The starting design is a nanobody modelled against flavodoxin from Vibrio. All structures and binding effects here are computed, and only experiments could confirm them.

Target sequence: MSTPEIARLKNNWLFDHVNVKFPTKESLQGKVLYQARMDTATYEHYLEVGEQPNGFSLDDIYLVDFHRLTVMFALLQGQQWGSEEEKSAILEFFTQIIFSPPCDLFVGFKDGQPFSTAIVTKHHSTALVSDVFCVGKATDKHFVSAVLEKAKVSASDYDEILIEVVE

Starting nanobody: QVQLQESGGGLVQPGGSLRLSCAASGFTFSILLERWYRQAPGEEREFVAFIFTEGGTTNYADSVKGRFTISRDNGKNTLYLQMNSLKPEDTAVYFCVAKDEGLRDSWGQGTQVTVSS

Co-folded model of the target and the binder:
Amino acid sequence: MSTPEIARLKNNWLFDHVNVKFPTKESLQGKVLYQARMDTATYEHYLEVGEQPNGFSLDDIYLVDFHRLTVMFALLQGQQWGSEEEKSAILEFFTQIIFSPPCDLFVGFKDGQPFSTAIVTKHHSTALVSDVFCVGKATDKHFVSAVLEKAKVSASDYDEILIEVVE
Amino acid sequence: QVQLQESGGGLVQPGGSLRLSCAASGFTFSILLERWYRQAPGEEREFVAFIFTEGGTTNYADSVKGRFTISRDNGKNTLYLQMNSLKPEDTAVYFCVAKDEGLRDSWGQGTQVTVSS
Repeated sequence: MSTPEIARLKNNWLFDHVNVKFPTKESLQGKVLYQARMDTATYEHYLEVGEQPNGFSLDDIYLVDFHRLTVMFALLQGQQWGSEEEKSAILEFFTQIIFSPPCDLFVGFKDGQPFSTAIVTKHHSTALVSDVFCVGKATDKHFVSAVLEKAKVSASDYDEILIEVVE
Repeated sequence: QVQLQESGGGLVQPGGSLRLSCAASGFTFSILLERWYRQAPGEEREFVAFIFTEGGTTNYADSVKGRFTISRDNGKNTLYLQMNSLKPEDTAVYFCVAKDEGLRDSWGQGTQVTVSS
């Protein structure tokens, strides 16, 4: 169960935003927390979902292309850690992101509120959906399918589509 | 301290129109006035519409799509909701909501909209 090349690429892309001359202490703390979480990650091949329940509209999924959406993404991600100190460190870590290839961030909305997150990474003929989070017990498989459609990733265009899974 | 003032509610017949306004005052920096919600008696608050300040992208609850239009005056920190083809089911108190950078909500007092023949 080795970490795929595309997953290492995504992780390094994230880390490069805090591997700078004058990082904040909180962003470095967030990097440590994020890496520890990624050490437990596993990877599955994406298989198209046979059932299509009406749970996620493409109109409710937004490419993160301005800073306030990055903050929403980071706050949602922070819910995966328990203490306020950890949440603050994760917030600082993700808000260092500068929008650039090969990774795109997405925030899903439900009832006008930020609800879900994912990162889509594209590298050669491989795609990765990672950093998937939905508030509560929402169905992650249907959100992943919707995000891939929003990101214009289809099995006909990619040799391999992977999903990063963290407990 | 931020204060939000909704206005423009009232009594209107089915098929009629109303335009709601929400103005923020007494605020500091980083208040984002972007959303409308509503609440009918005995019901939970229900999402109506939002608009992103950045770029003006809009989103609507299914129950109001095509009938309601959200807009913002970029220079006056004022949010609007144009409500057309009103139905009795639209009867509610309408609230504007401001969010700070931490996604915490500040709610207005609300304005009553009553759609009745």

Residues are numbered sequentially along each chain, without an antibody numbering scheme. The binder's CDR2 loop rests F50 and F52 on a patch formed by target Y62, F66, L69 and F109. Binder E34 and E54 form salt bridges with target R68, CDR3 reaches the helix bearing target L75, and framework residues meet the target's D111–Q113 stretch.

Every mutation is made in the binder, starting from the best design so far, called the reference.

## Aromatics in CDR3

What do G102->Y and L103->W do, where G102 grazes target L75 and L103 packs against it? The design is inferior by the score. W103 spreads over target R68, V71, M72 and L75, while Y102 finds no steady partner. Touching more residues evidently need not mean fitting better.

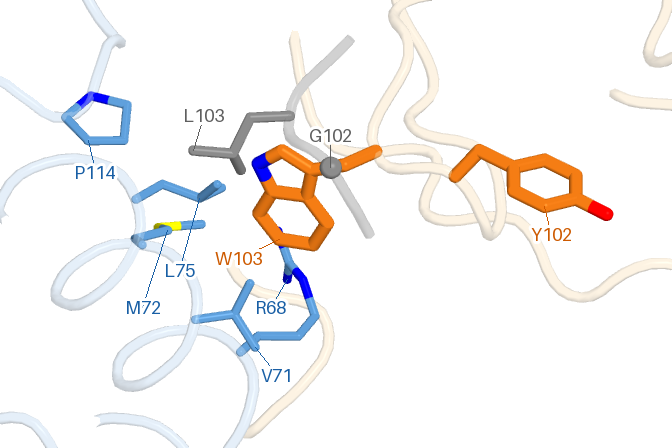
L103->W and G102->Y near target R68, V71, M72 and L75, with old side chains gray, new ones orange and target residues blue. Here and below, any dashes link polar atoms that lie close in one sampled model; some don't hold up in repeat predictions, and the text doesn't count them.

## Arginine in CDR1

Binder L32 lies against target R68, so how does L32->R fare? By the score it is far inferior. No reliable binding pose emerges, perhaps because two positive charges would meet.

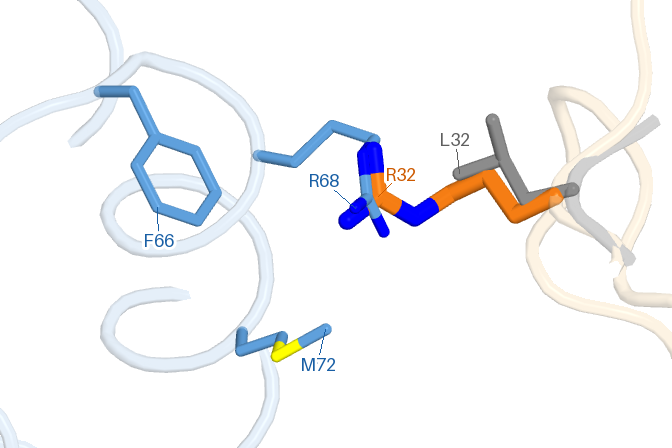
L32->R overlaid near target F66, R68 and M72.

## Two leucines

F29 has no steady target contact, and E101 only brushes target V71 and L75. What follows from F29->L with E101->L? This design is superior by the score and becomes the reference.

L101 packs against target R68, the backbones of binder L29 and I31 hydrogen-bond to that arginine, and binder L32 reaches target M72. Binder E34 and E54 lose their salt bridges, so the new arrangement around R68 seems to outweigh them.

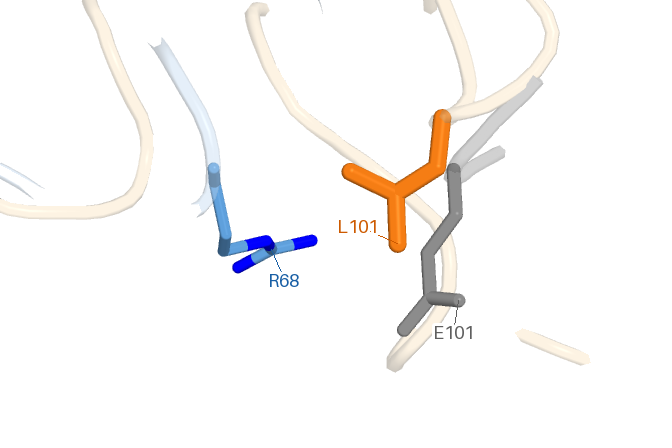
E101->L beside target R68.

## Position 32 in a new setting

With L32 now touching target R68 and M72, how does L32->R turn out? It is far inferior by the score. R32 puts its charge close to target R68, and although both salt bridges return, the backbone bonds from binder L29 and I31 disappear. Repulsion probably unsettles the loop.

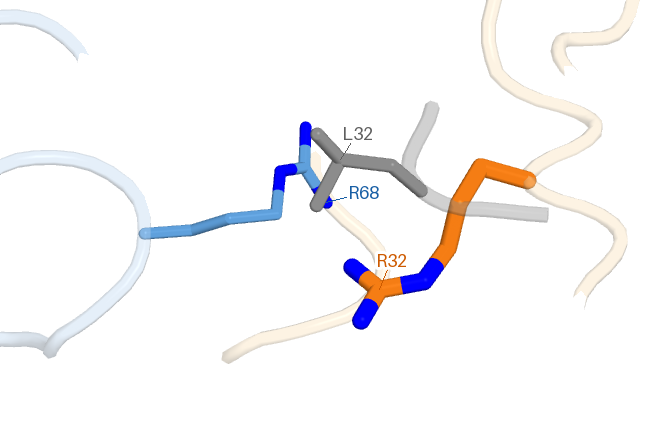
L32->R overlaid beside target R68.

## Valine in CDR2

What does F52->V do, removing a ring that touches target Y62, F66, L69 and F109? The design is about level with the reference, which stays. V52 meets target F66, R68 and M72, and binder L33 gains packing on target M72 and P114. These contacts may offset the loss of the ring and of the CDR1 backbone bonds to R68.

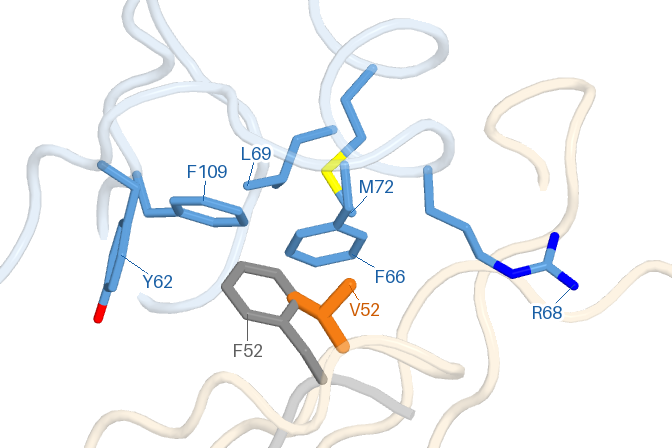
F52->V among target Y62, F66, R68, L69, M72 and F109.

## Phenylalanine in CDR3

L103 sits on target M72 and L75. How does L103->F compare? The score rates it superior, and it is carried forward. F103 covers target L75, L76 and P114. A flat ring plausibly suits this nonpolar surface, and here it comes without a mutation at 102.

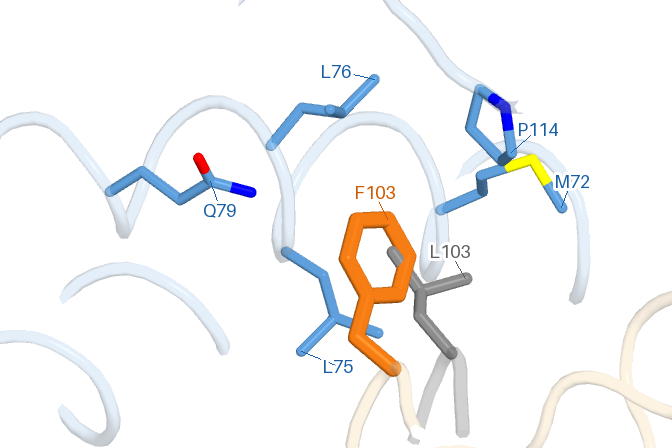
L103->F near target M72, L75, L76 and P114.

## Arginine and serine

What comes of L32->R with T57->S, where L32 touches target R68 and V71, and T57 touches target Y62? The result is far inferior by the score. The pose shifts, R32 again approaches the like-charged R68, and S57 hardly reaches Y62. Given its earlier showing, the arginine could explain this alone.

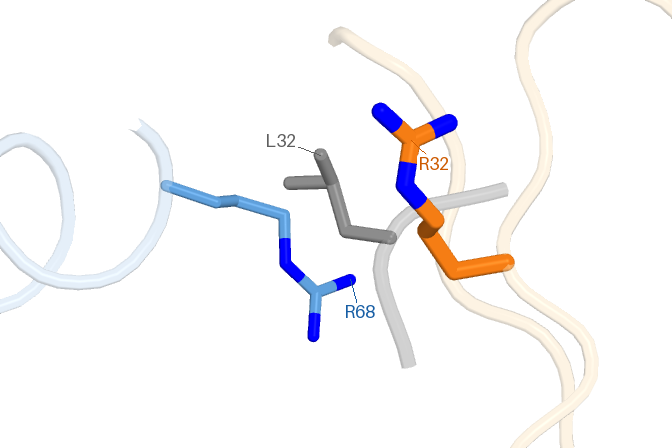
L32->R overlaid next to target R68.

## Removing two positive charges

R35 hydrogen-bonds to target Q113 and the G112 backbone, while K99 bonds to Q113 and packs on target P114. What happens with R35->L and K99->G? The pair is superior by the score, giving a new reference.

L35 rests on target G112, and G99 has no steady contact. Elsewhere, binder L32 gains target F66 and L69, and binder T53 hydrogen-bonds to target R68. Shedding two long, charged side chains may let the loops settle, though neither mutation can be credited separately.

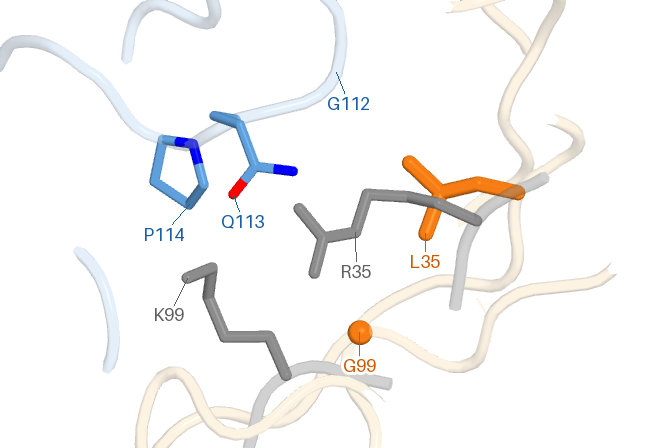
R35->L and K99->G beside target G112, Q113 and P114.

## Asparagine and methionine

I31 bonds through its backbone to target R68, and L101 packs on target R68, V71 and M72. How do I31->N and L101->M fare? By the score, the design is far inferior. N31 holds no steady contact, M101 moves to target M72 and F109, and binder T53 loses its bond to R68. Disrupted contacts around that arginine are a likely cause.

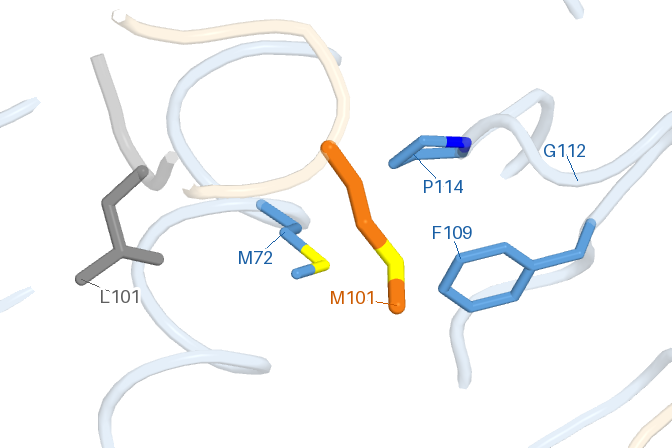
L101->M overlaid near target M72, F109 and P114.

## Two CDR2 side chains

What about F52->M with N59->Y, where F52 fills the aromatic patch and N59 hydrogen-bonds to target D60, Y62 and the D59 backbone? The score puts this design far below the reference. It adopts a different pose, with M52 on target P114 and Y59 on target L75. Changing both sets of contacts at once probably leaves CDR2 unanchored.

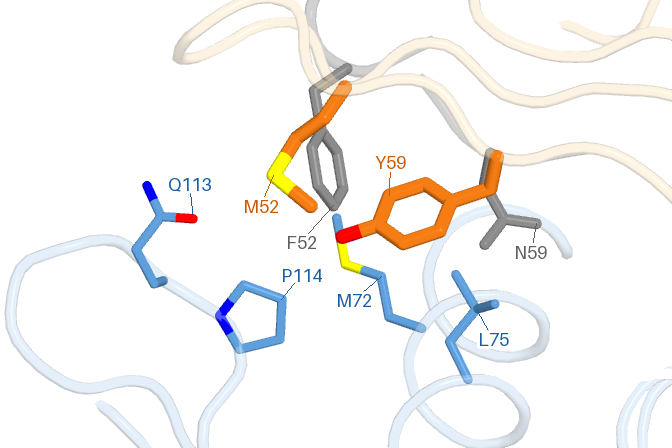
F52->M and N59->Y overlaid near target M72, L75 and P114.

## Glutamate in CDR1

L32 now touches target F66, R68, L69 and M72, while D105 only skims target Q113. What is the effect of L32->E with D105->N? The design proves far inferior by the score.

E32 keeps contact with R68 and M72 but forms no salt bridge, and N105 still only skims Q113. With both charges faring poorly at 32, the site appears to favor a nonpolar side chain.

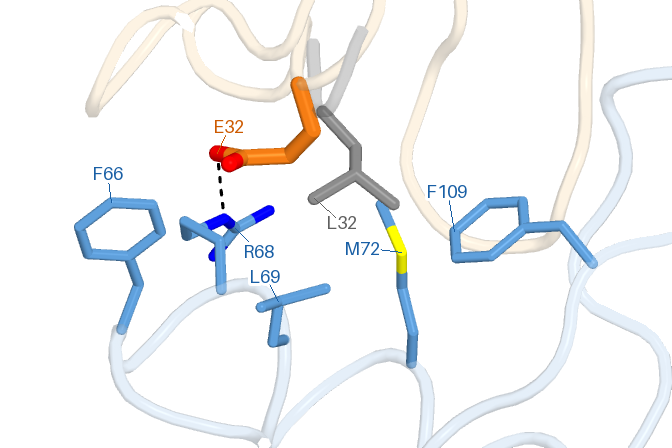
L32->E among target F66, R68, L69 and M72.

## Glutamate and tryptophan

How does L32->E, at that same site, combine with F103->W, replacing the ring on target M72 and L75? This too is far inferior by the score. E32 touches only target R68, which loses its links to binder I31, T53 and E54, while W103 lies on target L75 and P114. The glutamate is suspect, so tryptophan's share is unclear.

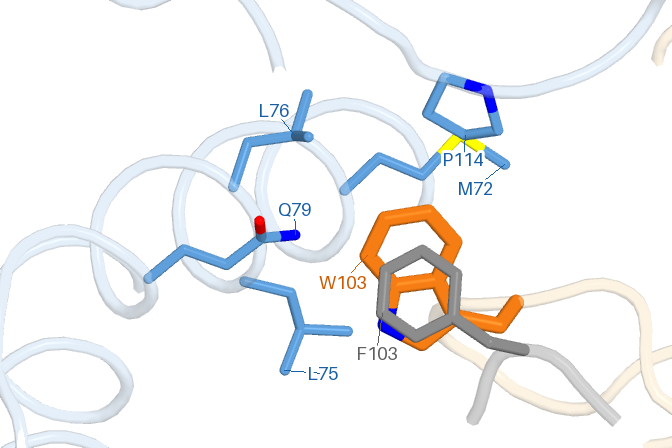
F103->W near target M72, L75 and P114.

## Threonine and glutamate

L33 lightly touches target F109 and G112, and F50 packs against both and against target Y62. What do L33->T and F50->E bring? The score ranks the design far inferior. It has no dependable pose, possibly because a carboxylate replaces a ring on a largely nonpolar patch.

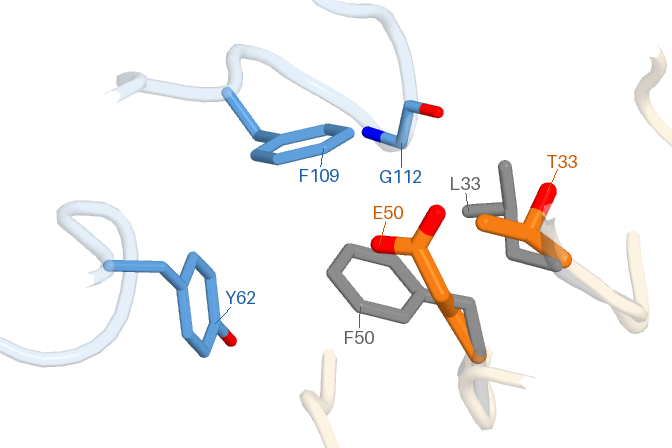
F50->E and L33->T overlaid near target Y62, F109 and G112.

## Tyrosine in CDR2

What happens when F52->Y, in the aromatic patch, joins D105->N, on the fringe of target Q113? The outcome is far inferior by the score, and no pose is predicted with confidence. The added hydroxyl may fit poorly, but D105->N has now appeared in two inferior designs and cannot be cleared.

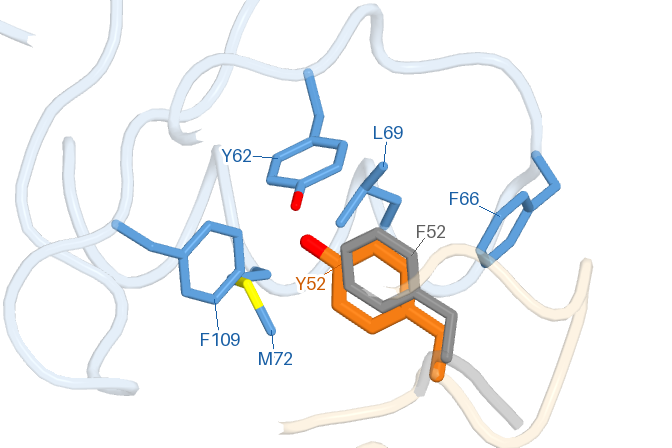
F52->Y among target Y62, F66, L69 and F109.

## Isoleucine and lysine

L29 bonds through its backbone to target R68, and L101 covers target R68, V71 and M72. Where do L29->I and L101->K lead? They give a design far inferior by the score. The pose shifts, I29 has no steady contact, and K101 scarcely reaches R68. Lysine's charge may be unwelcome there, and isoleucine's branching may alter CDR1.

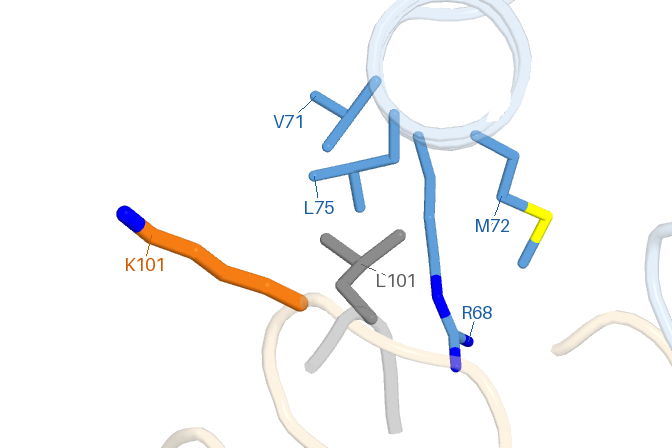
L101->K near target R68, V71, M72 and L75.

## Two tryptophans

F52 occupies the aromatic patch, while E54 touches target F66 and pairs with target R68. How do F52->W and E54->W compare? By the score they are far inferior. No trustworthy pose is found, perhaps because two bulky rings crowd the site while removing a salt bridge.

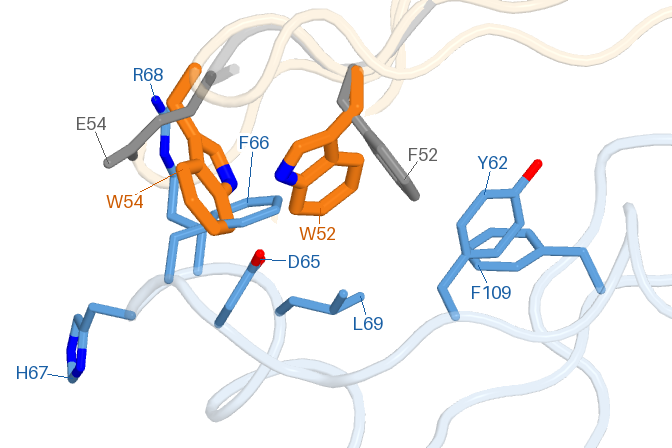
F52->W and E54->W overlaid near target Y62, F66, R68 and L69.

## Phenylalanine in CDR1

What does L29->F do, restoring the starting residue where leucine's backbone bonds to target R68? The design is inferior by the score. F29 has no steady contact, binder I31 loses its bond to R68, and binder L32 leaves target F66 and L69. This single mutation suggests that leucine helps indirectly, by shaping CDR1.

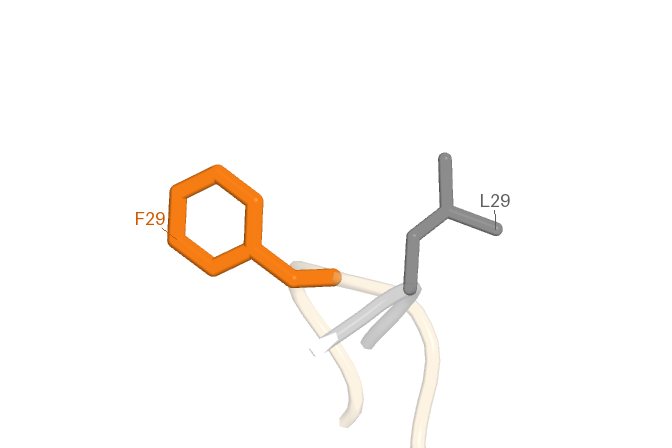
L29->F overlaid, with no target residue near enough to draw.

## What the predictions favor

The best design combines F29->L, R35->L, K99->G, E101->L and L103->F. It is far superior to the start by the score, with a confidently predicted interface.

Its sequence: QVQLQESGGGLVQPGGSLRLSCAASGFTLSILLELWYRQAPGEEREFVAFIFTEGGTTNYADSVKGRFTISRDNGKNTLYLQMNSLKPEDTAVYFCVAGDLGFRDSWGQGTQVTVSS

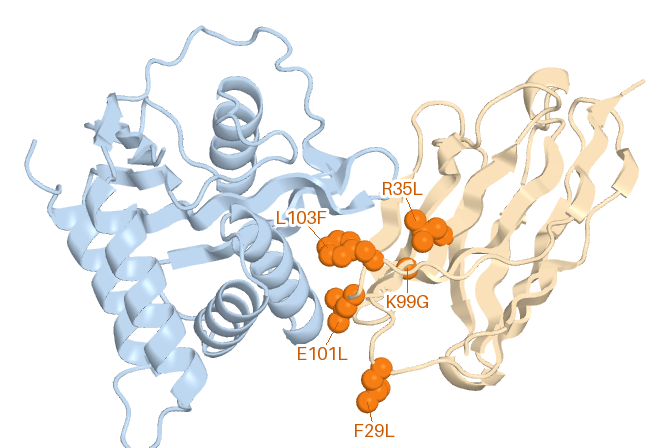
The final complex, with the target pale blue, the binder pale orange and the mutated side chains as orange spheres.

The predictions favor a binder that surrounds target R68 with backbone hydrogen bonds from L29 and I31, polar contacts from T53 and E54, and nonpolar packing from L32 and L101. Binder F50 and F52 cover the target's aromatic patch, although valine was tolerated at 52 in an earlier reference. Phenylalanine at binder 103 suits the helix bearing target M72 and L75.

At the edge, binder Y37 and N59 supply hydrogen bonds, and binder K65 pairs with target D59. Leucine at binder 35 with glycine at 99 is preferred to the original positive pair.

The clearest thing to avoid is charge at binder 32. Designs with charge at 50, lysine at 101 or tryptophan at 52, 54 or 103 also fare poorly, though each carries a second mutation that may share the blame.